# Mutating a minibinder against an ImmA/IrrE family metallo-endopeptidase

The target is an ImmA/IrrE family metallo-endopeptidase from Aerococcaceae.

Target sequence: MRYETIEKAVEKAFKLAESYEPYKIAKNNDVDILDIPLDFDTFGMTIRNHRHSSIILNSLIHENLREFVLCHELGHIFLHKQASTPFMRSVGAPSQVLKIEAEANRFAFELLRNQYEELDFMTKDQIVDYFQLPKYMKDYI

Starting minibinder: MDEKKEQLEYHIKIMRKVLKNAPDFSPETLEQTYKVFMLAEKLAEQFIEEYKEKNGDDDEDDEFKFLKDAKEFFSANRKYLEKKAEEAKQ

All structures and binding effects here are model predictions, and experiments might show something different.

## Helices 1 and 2 against the target's strands

The first mutant combines E6K, Q7E and H11N in helix 1, and predicted affinity is essentially unchanged. Binder residue 6 trades target F87 for V91, residue 7 loses a faint contact with target A83 and S84, and residue 11, once against target M45 and I47, now only brushes M45. These original contacts may contribute little. The starting sequence remains the working design.

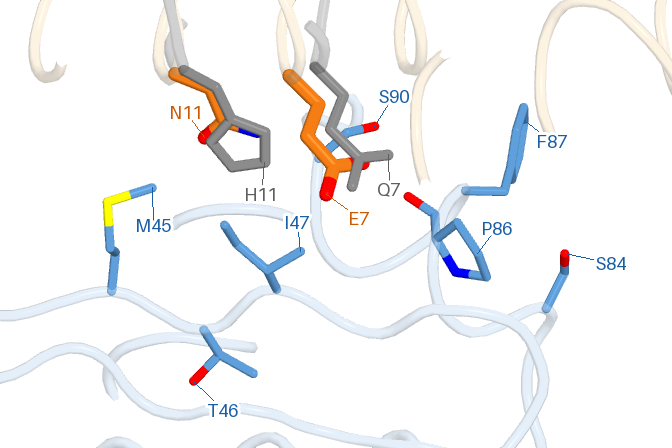
H11N and Q7E near target M45, I47 and S84, with old side chains gray, new ones orange and target residues blue. These views use one predicted model apiece and draw its polar contacts as dashes; the discussion ignores those that don't recur across predictions.

F25W with Q32G is disfavored by the calculation. Binder F25, in a loop, rests on target P37, while Q32 in helix 2 grazes target L34, D35 and I36. The mutant cannot be placed reliably. Tryptophan may crowd the proline, or glycine may weaken the helix.

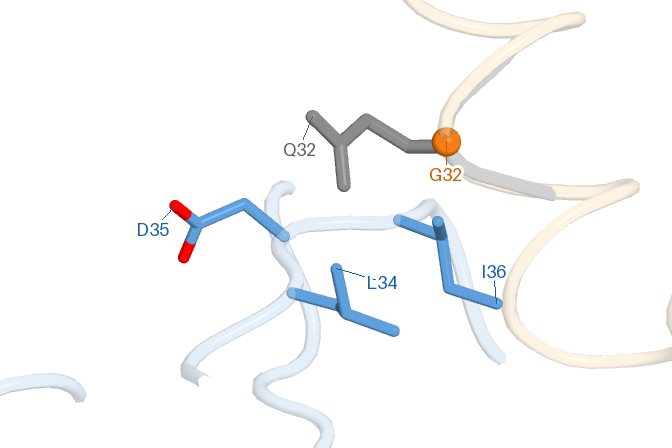
Q32G laid onto the working design's pose, beside target L34, D35 and I36.

Predicted affinity is lower for T29N, L39E and E50L together. These helix 2 positions originally meet target P37, I47 and H50, respectively, but the mutant's binding mode is uncertain. A carboxylate beside hydrophobic I47 could be costly, as could losing the hydrogen bond to H50, which a leucine side chain cannot make.

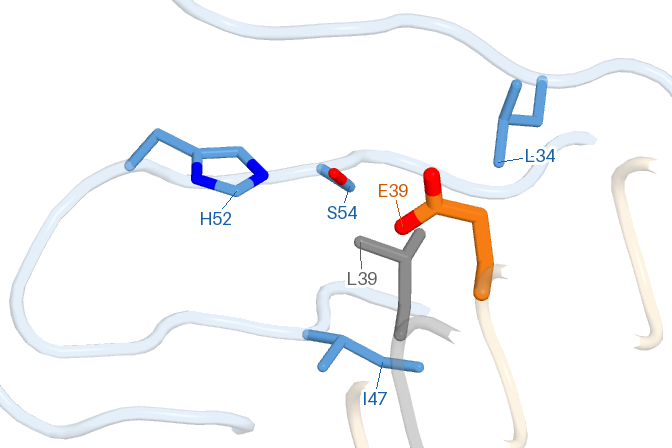
L39E overlaid on the working design's pose, near target L34, I47, H52 and S54.

The pair M15Q and L39M is expected to reduce affinity. Binder M15 in helix 1 skims target I47, and L39 leans on the same residue. No dependable pose emerges, but polar glutamine and flexible methionine plausibly make a poorer cover for this nonpolar spot.

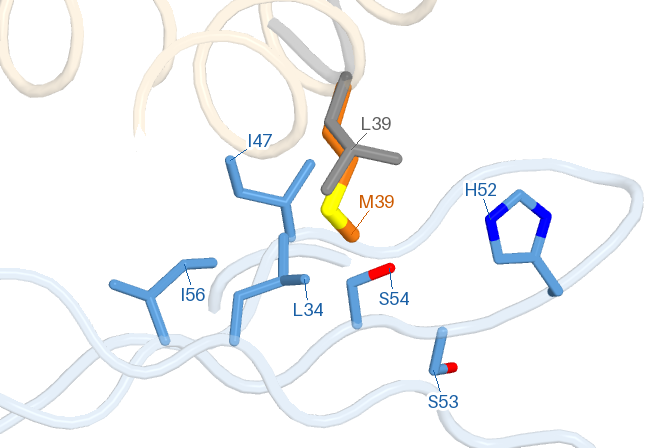
L39M superimposed on the working design's pose, near target L34, I47 and I56.

Q32R plus Q46F also gives lower predicted affinity. Binder Q46, in helix 2, lies against target N49 and H50 and hydrogen-bonds to the H50 backbone. Phenylalanine's side chain cannot form that bond, while arginine adds length and charge near target D35. With the pose unresolved, neither can be singled out.

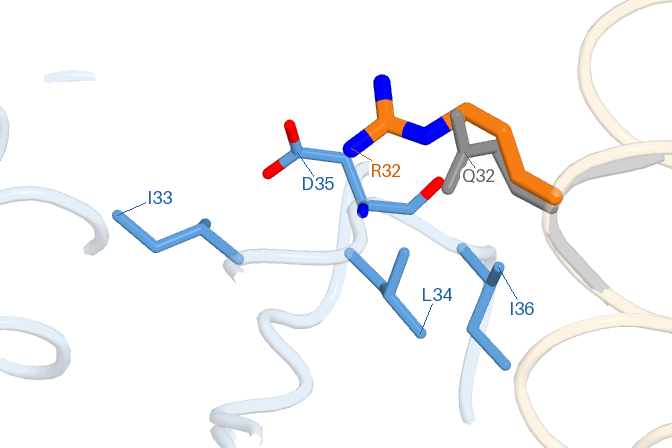
Q32R placed on the working design's pose, alongside target L34, D35 and I36.

## Target P37, its neighbors and the binder's N-terminus

T29D alone is strongly favored by the calculation. Aspartate touches target P37 as threonine did, but the binder shifts: its Y10 moves from target F87 to P86, its M15 reaches target I36, and its H11 leaves target M45. Aspartate often stabilizes the start of a helix and might help seat helix 2, although the local contact does not explain the gain. This mutant becomes the working design.

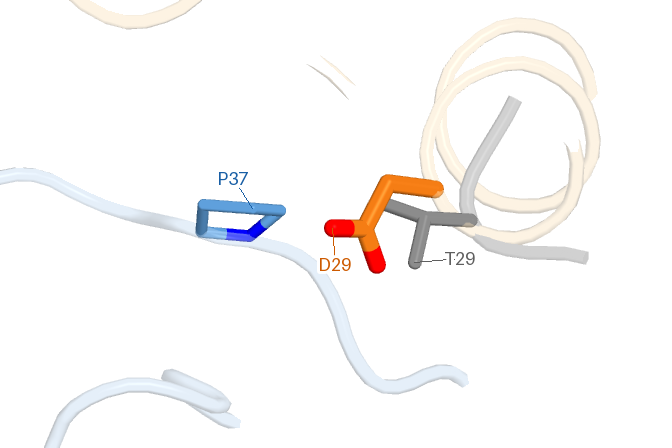
T29D next to target P37.

D2S leaves predicted affinity about where it was. Neither side chain in the binder's N-terminal loop holds a contact with the target, so there is apparently little to gain or lose. The working design keeps D2.

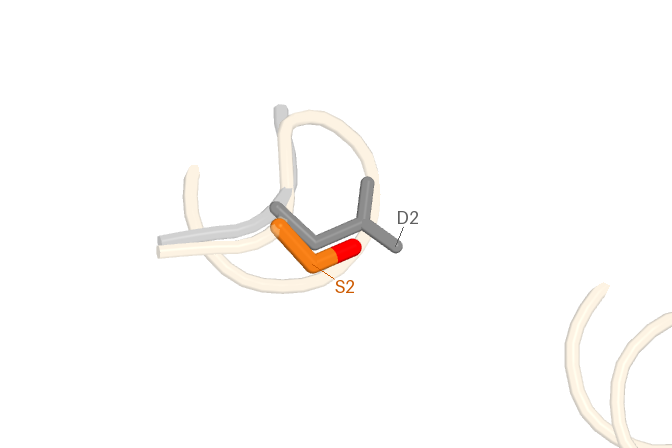
D2S, with no target residue close enough to be drawn.

With E3P, the calculation shows no real preference. Binder E3 only grazes target Q82, and proline makes no lasting contact. Proline disrupts the middle of a helix but is often tolerated in a first turn like this one. The working design stays the same.

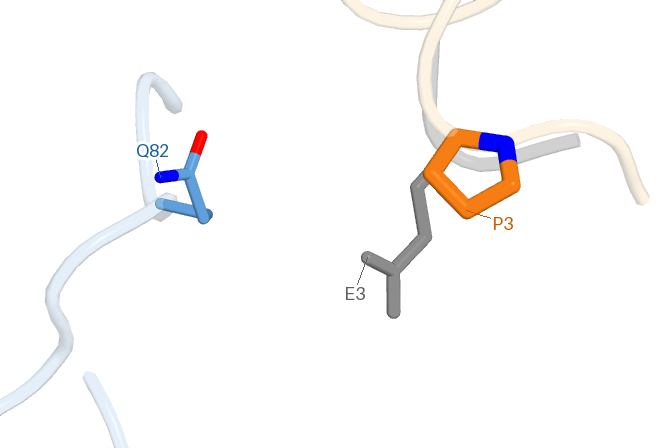
E3P near target Q82.

When E3P is paired with Q32N, predicted affinity is higher. Binder P3 again stays clear of the target, but N32 replaces glutamine's glancing contacts with a hydrogen bond to the backbone of target D35. Since E3P alone is neutral, Q32N is the likely source, its shorter side chain perhaps holding the amide at a better distance from the strand. Both mutations enter the working design.

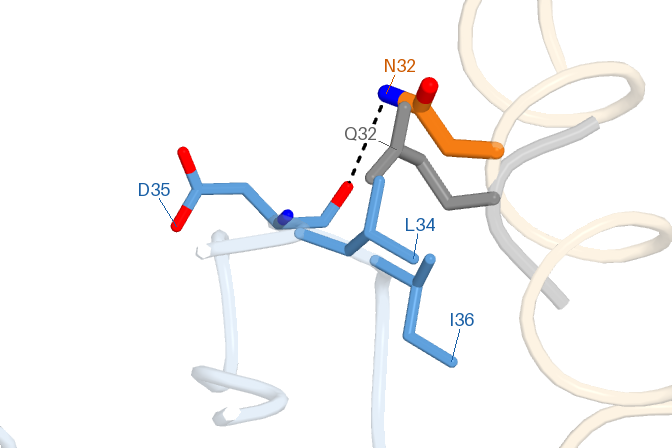
Q32N beside target L34, D35 and I36.

## The hydrophobic center

E6K, V18I and V36N together are expected to reduce affinity sharply. Binder residue 6 is out of contact either way, and residue 18 still meets target L38. In helix 2, however, V36 nestles among target L34, I36 and I56, whereas asparagine retains only I36. Binder M15 also loses target I36, though H11 regains target M45. A polar amide in this greasy patch is the leading suspect.

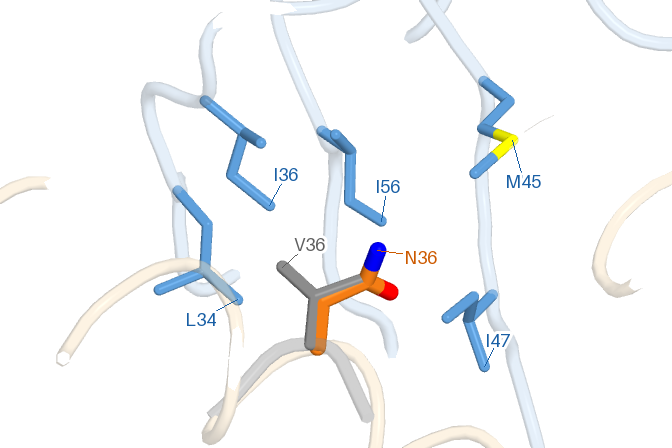
V36N among target L34, I36 and I56.

The calculation disfavors M1I with L39F. Binder residue 1 remains off the interface. L39 touches target I47 and S54, and phenylalanine extends to L34 and H52 as well, while binder L43 and Q46 add contacts with target N49 and H50. These additions do not explain the decline: a broader footprint need not be a better fit.

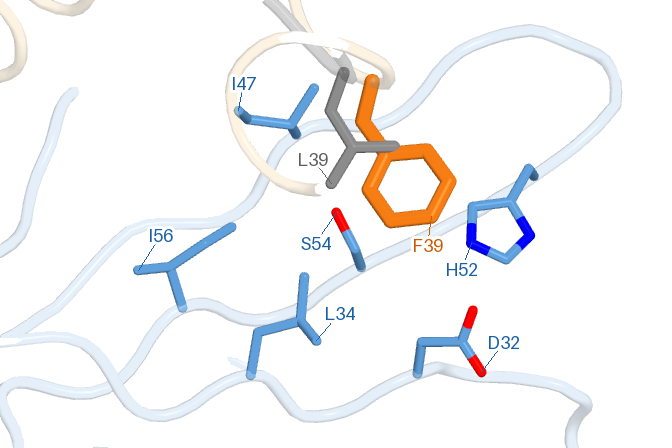
L39F near target L34, I47, H52 and S54.

Predicted affinity is much lower with I14V and L43Y. Shortening binder I14 in helix 1 keeps target T42 but gives up M45. In helix 2, tyrosine keeps leucine's contact with target I47 and reaches R48. Elsewhere, binder K17 loses its salt bridge to target D39, and binder K35 leaves target L34. Shrinking one side chain while enlarging another may unsettle both helices.

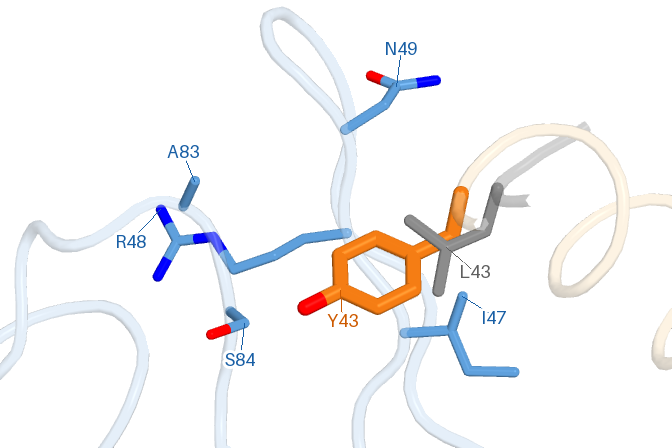
L43Y beside target I47, R48 and N49.

V36L on its own is expected to reduce affinity. Leucine still meets target I36 and I56 but loses L34, and binder M15 slips off target I36. The same losses accompany V36N, suggesting that this site needs valine's compact, branched shape as well as its hydrophobicity.

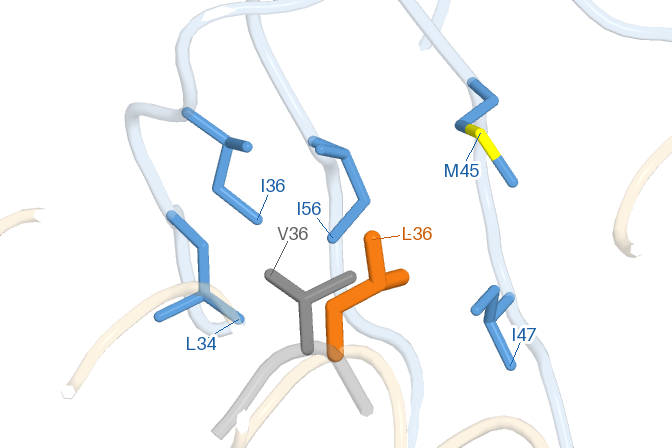
V36L among target L34, I36 and I56.

## The target's loops and the interface rim

The combination K4E, K5M and F47Y is favored by the calculation. None of the original binder residues contacts the target steadily. Now E4 in helix 1 and Y47 in helix 2 brush target A83, while M5 stays away. Binder E6 gains target T85, Q7 hydrogen-bonds to the target S84 backbone, and L43 reaches target N49. The benefit may therefore be indirect, and no single mutation can be credited. All three join the working design.

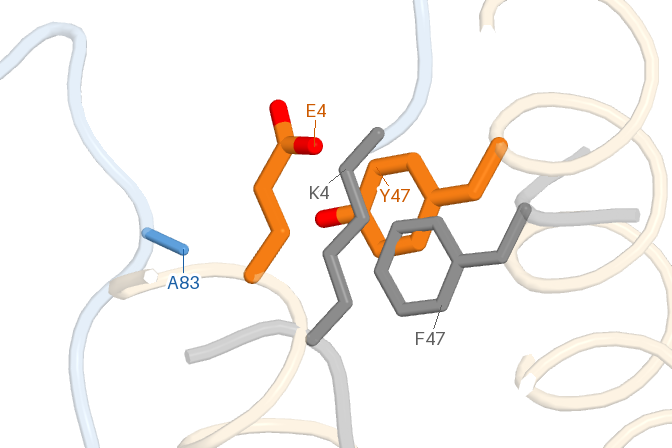
K4E and F47Y near target A83.

I14M with V18S gives far lower predicted affinity. Binder residue 14 keeps target T42 and P86 but exchanges M45 for M88. Serine swaps valine's nonpolar contact with target L38 for a hydrogen bond to the P37 backbone. Binder E6 and M15 also lose target T85 and I36, respectively. The new bond seems poor compensation for the lost packing.

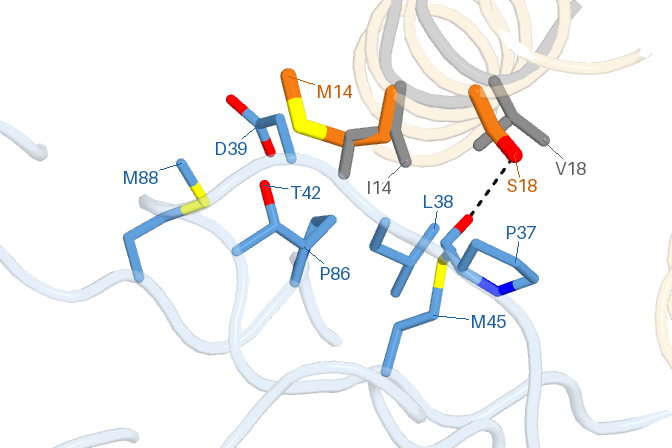
I14M and V18S near target P37, L38, T42, M45 and P86.

E6Y and L43Y are strongly disfavored by the calculation. Binder residue 6 lets go of target T85. Y43 keeps target I47 and N49, adds R48 and H52, and hydrogen-bonds to S54. Helix 1 gains contacts too, but binder L39 loses target I47, and Q46 loses target H50, including the backbone bond. Both L43Y mutants fare badly, suggesting that the ring displaces useful interactions, though it is never tested alone.

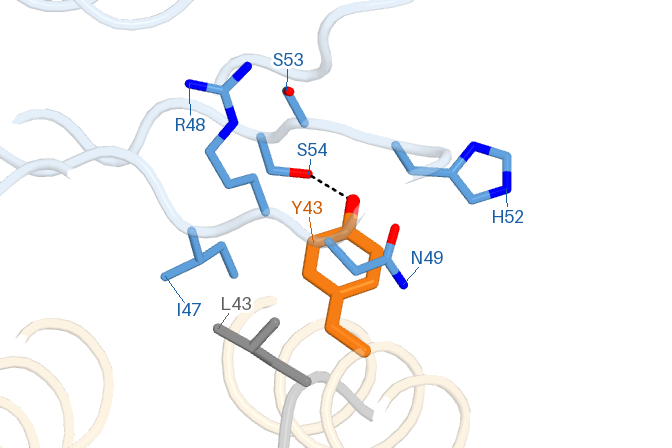
L43Y near target I47, R48, N49, H52 and S54.

A large drop in predicted affinity follows T33W with E50N. Binder T33, in helix 2, lightly touches target I36 and P37, and E50 hydrogen-bonds to target H50. The mutant has no trustworthy placement. Tryptophan may not fit, or the shorter asparagine may fall short of the histidine.

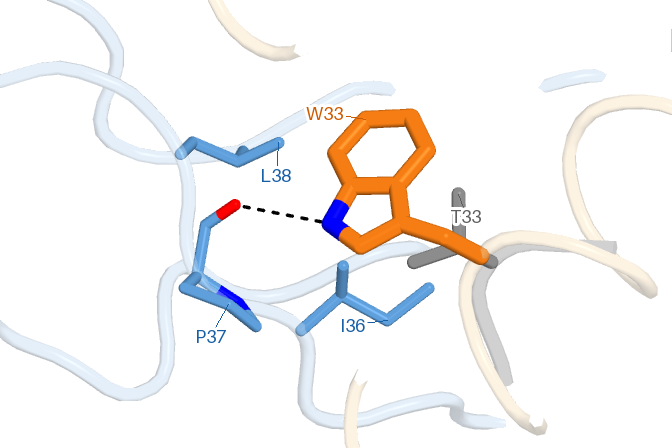
T33W overlaid on the working design's pose, beside target I36, P37 and L38.

P3F, N32Y and T33I together are expected to reduce affinity greatly. They replace binder P3, which skims target A83, the N32 amide bonded to target D35, and the small threonine beside target I36 and P37. The pose is again uncertain, so added bulk and a lost backbone bond remain only possible causes.

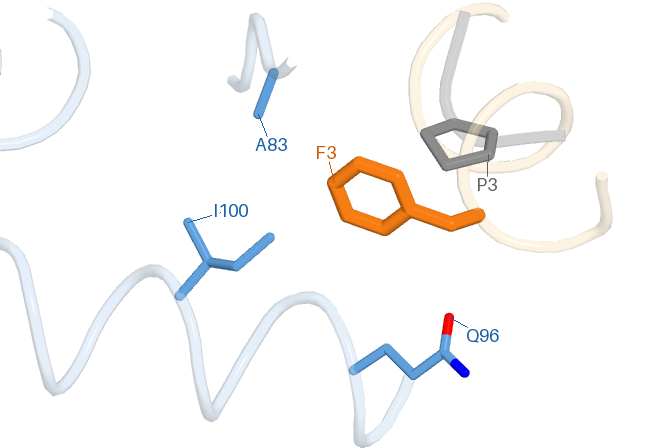
P3F laid onto the working design's pose, near target A83, Q96 and I100.

## What the target wants from a binder

The best design carries E3P, K4E, K5M, T29D, Q32N and F47Y. Its interface is confidently modelled, and its predicted affinity is far higher than that of the starting design.

Final sequence: MDPEMEQLEYHIKIMRKVLKNAPDFSPEDLENTYKVFMLAEKLAEQYIEEYKEKNGDDDEDDEFKFLKDAKEFFSANRKYLEKKAEEAKQ

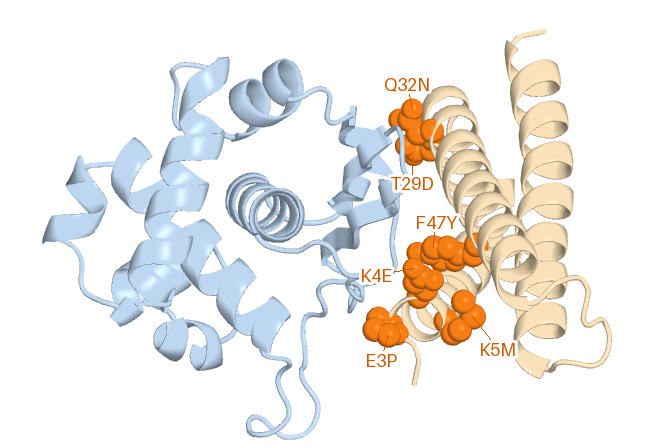
The final complex, with the target pale blue, the binder pale orange and side chains that differ from the start as orange spheres.

The predictions favor modestly sized nonpolar side chains over the target's strands: binder V36 among target L34, I36 and I56, M15 against target I36, and L39 and L43 over target I47. Binder I14, V18 and F25 extend this surface to target M45, L38 and P37, respectively. The evidence is clearest for V36, since the others change only in combinations.

Around that center, the calculation prefers aspartate at binder position 29, beside target P37, and asparagine at 32, bonded to the target D35 backbone. The favored design also holds binder Q46 and E50 against target H50, K17 against target D39, and Q7 against the backbone of target T46 and S84. Binder positions 2 and 3 tolerate serine and proline.

The predictions argue against polar replacements in the hydrophobic center and leucine at binder position 36. More tentatively, they disfavor aromatic rings at binder positions 32, 33, 39 and 43, even where a ring touches more of the target.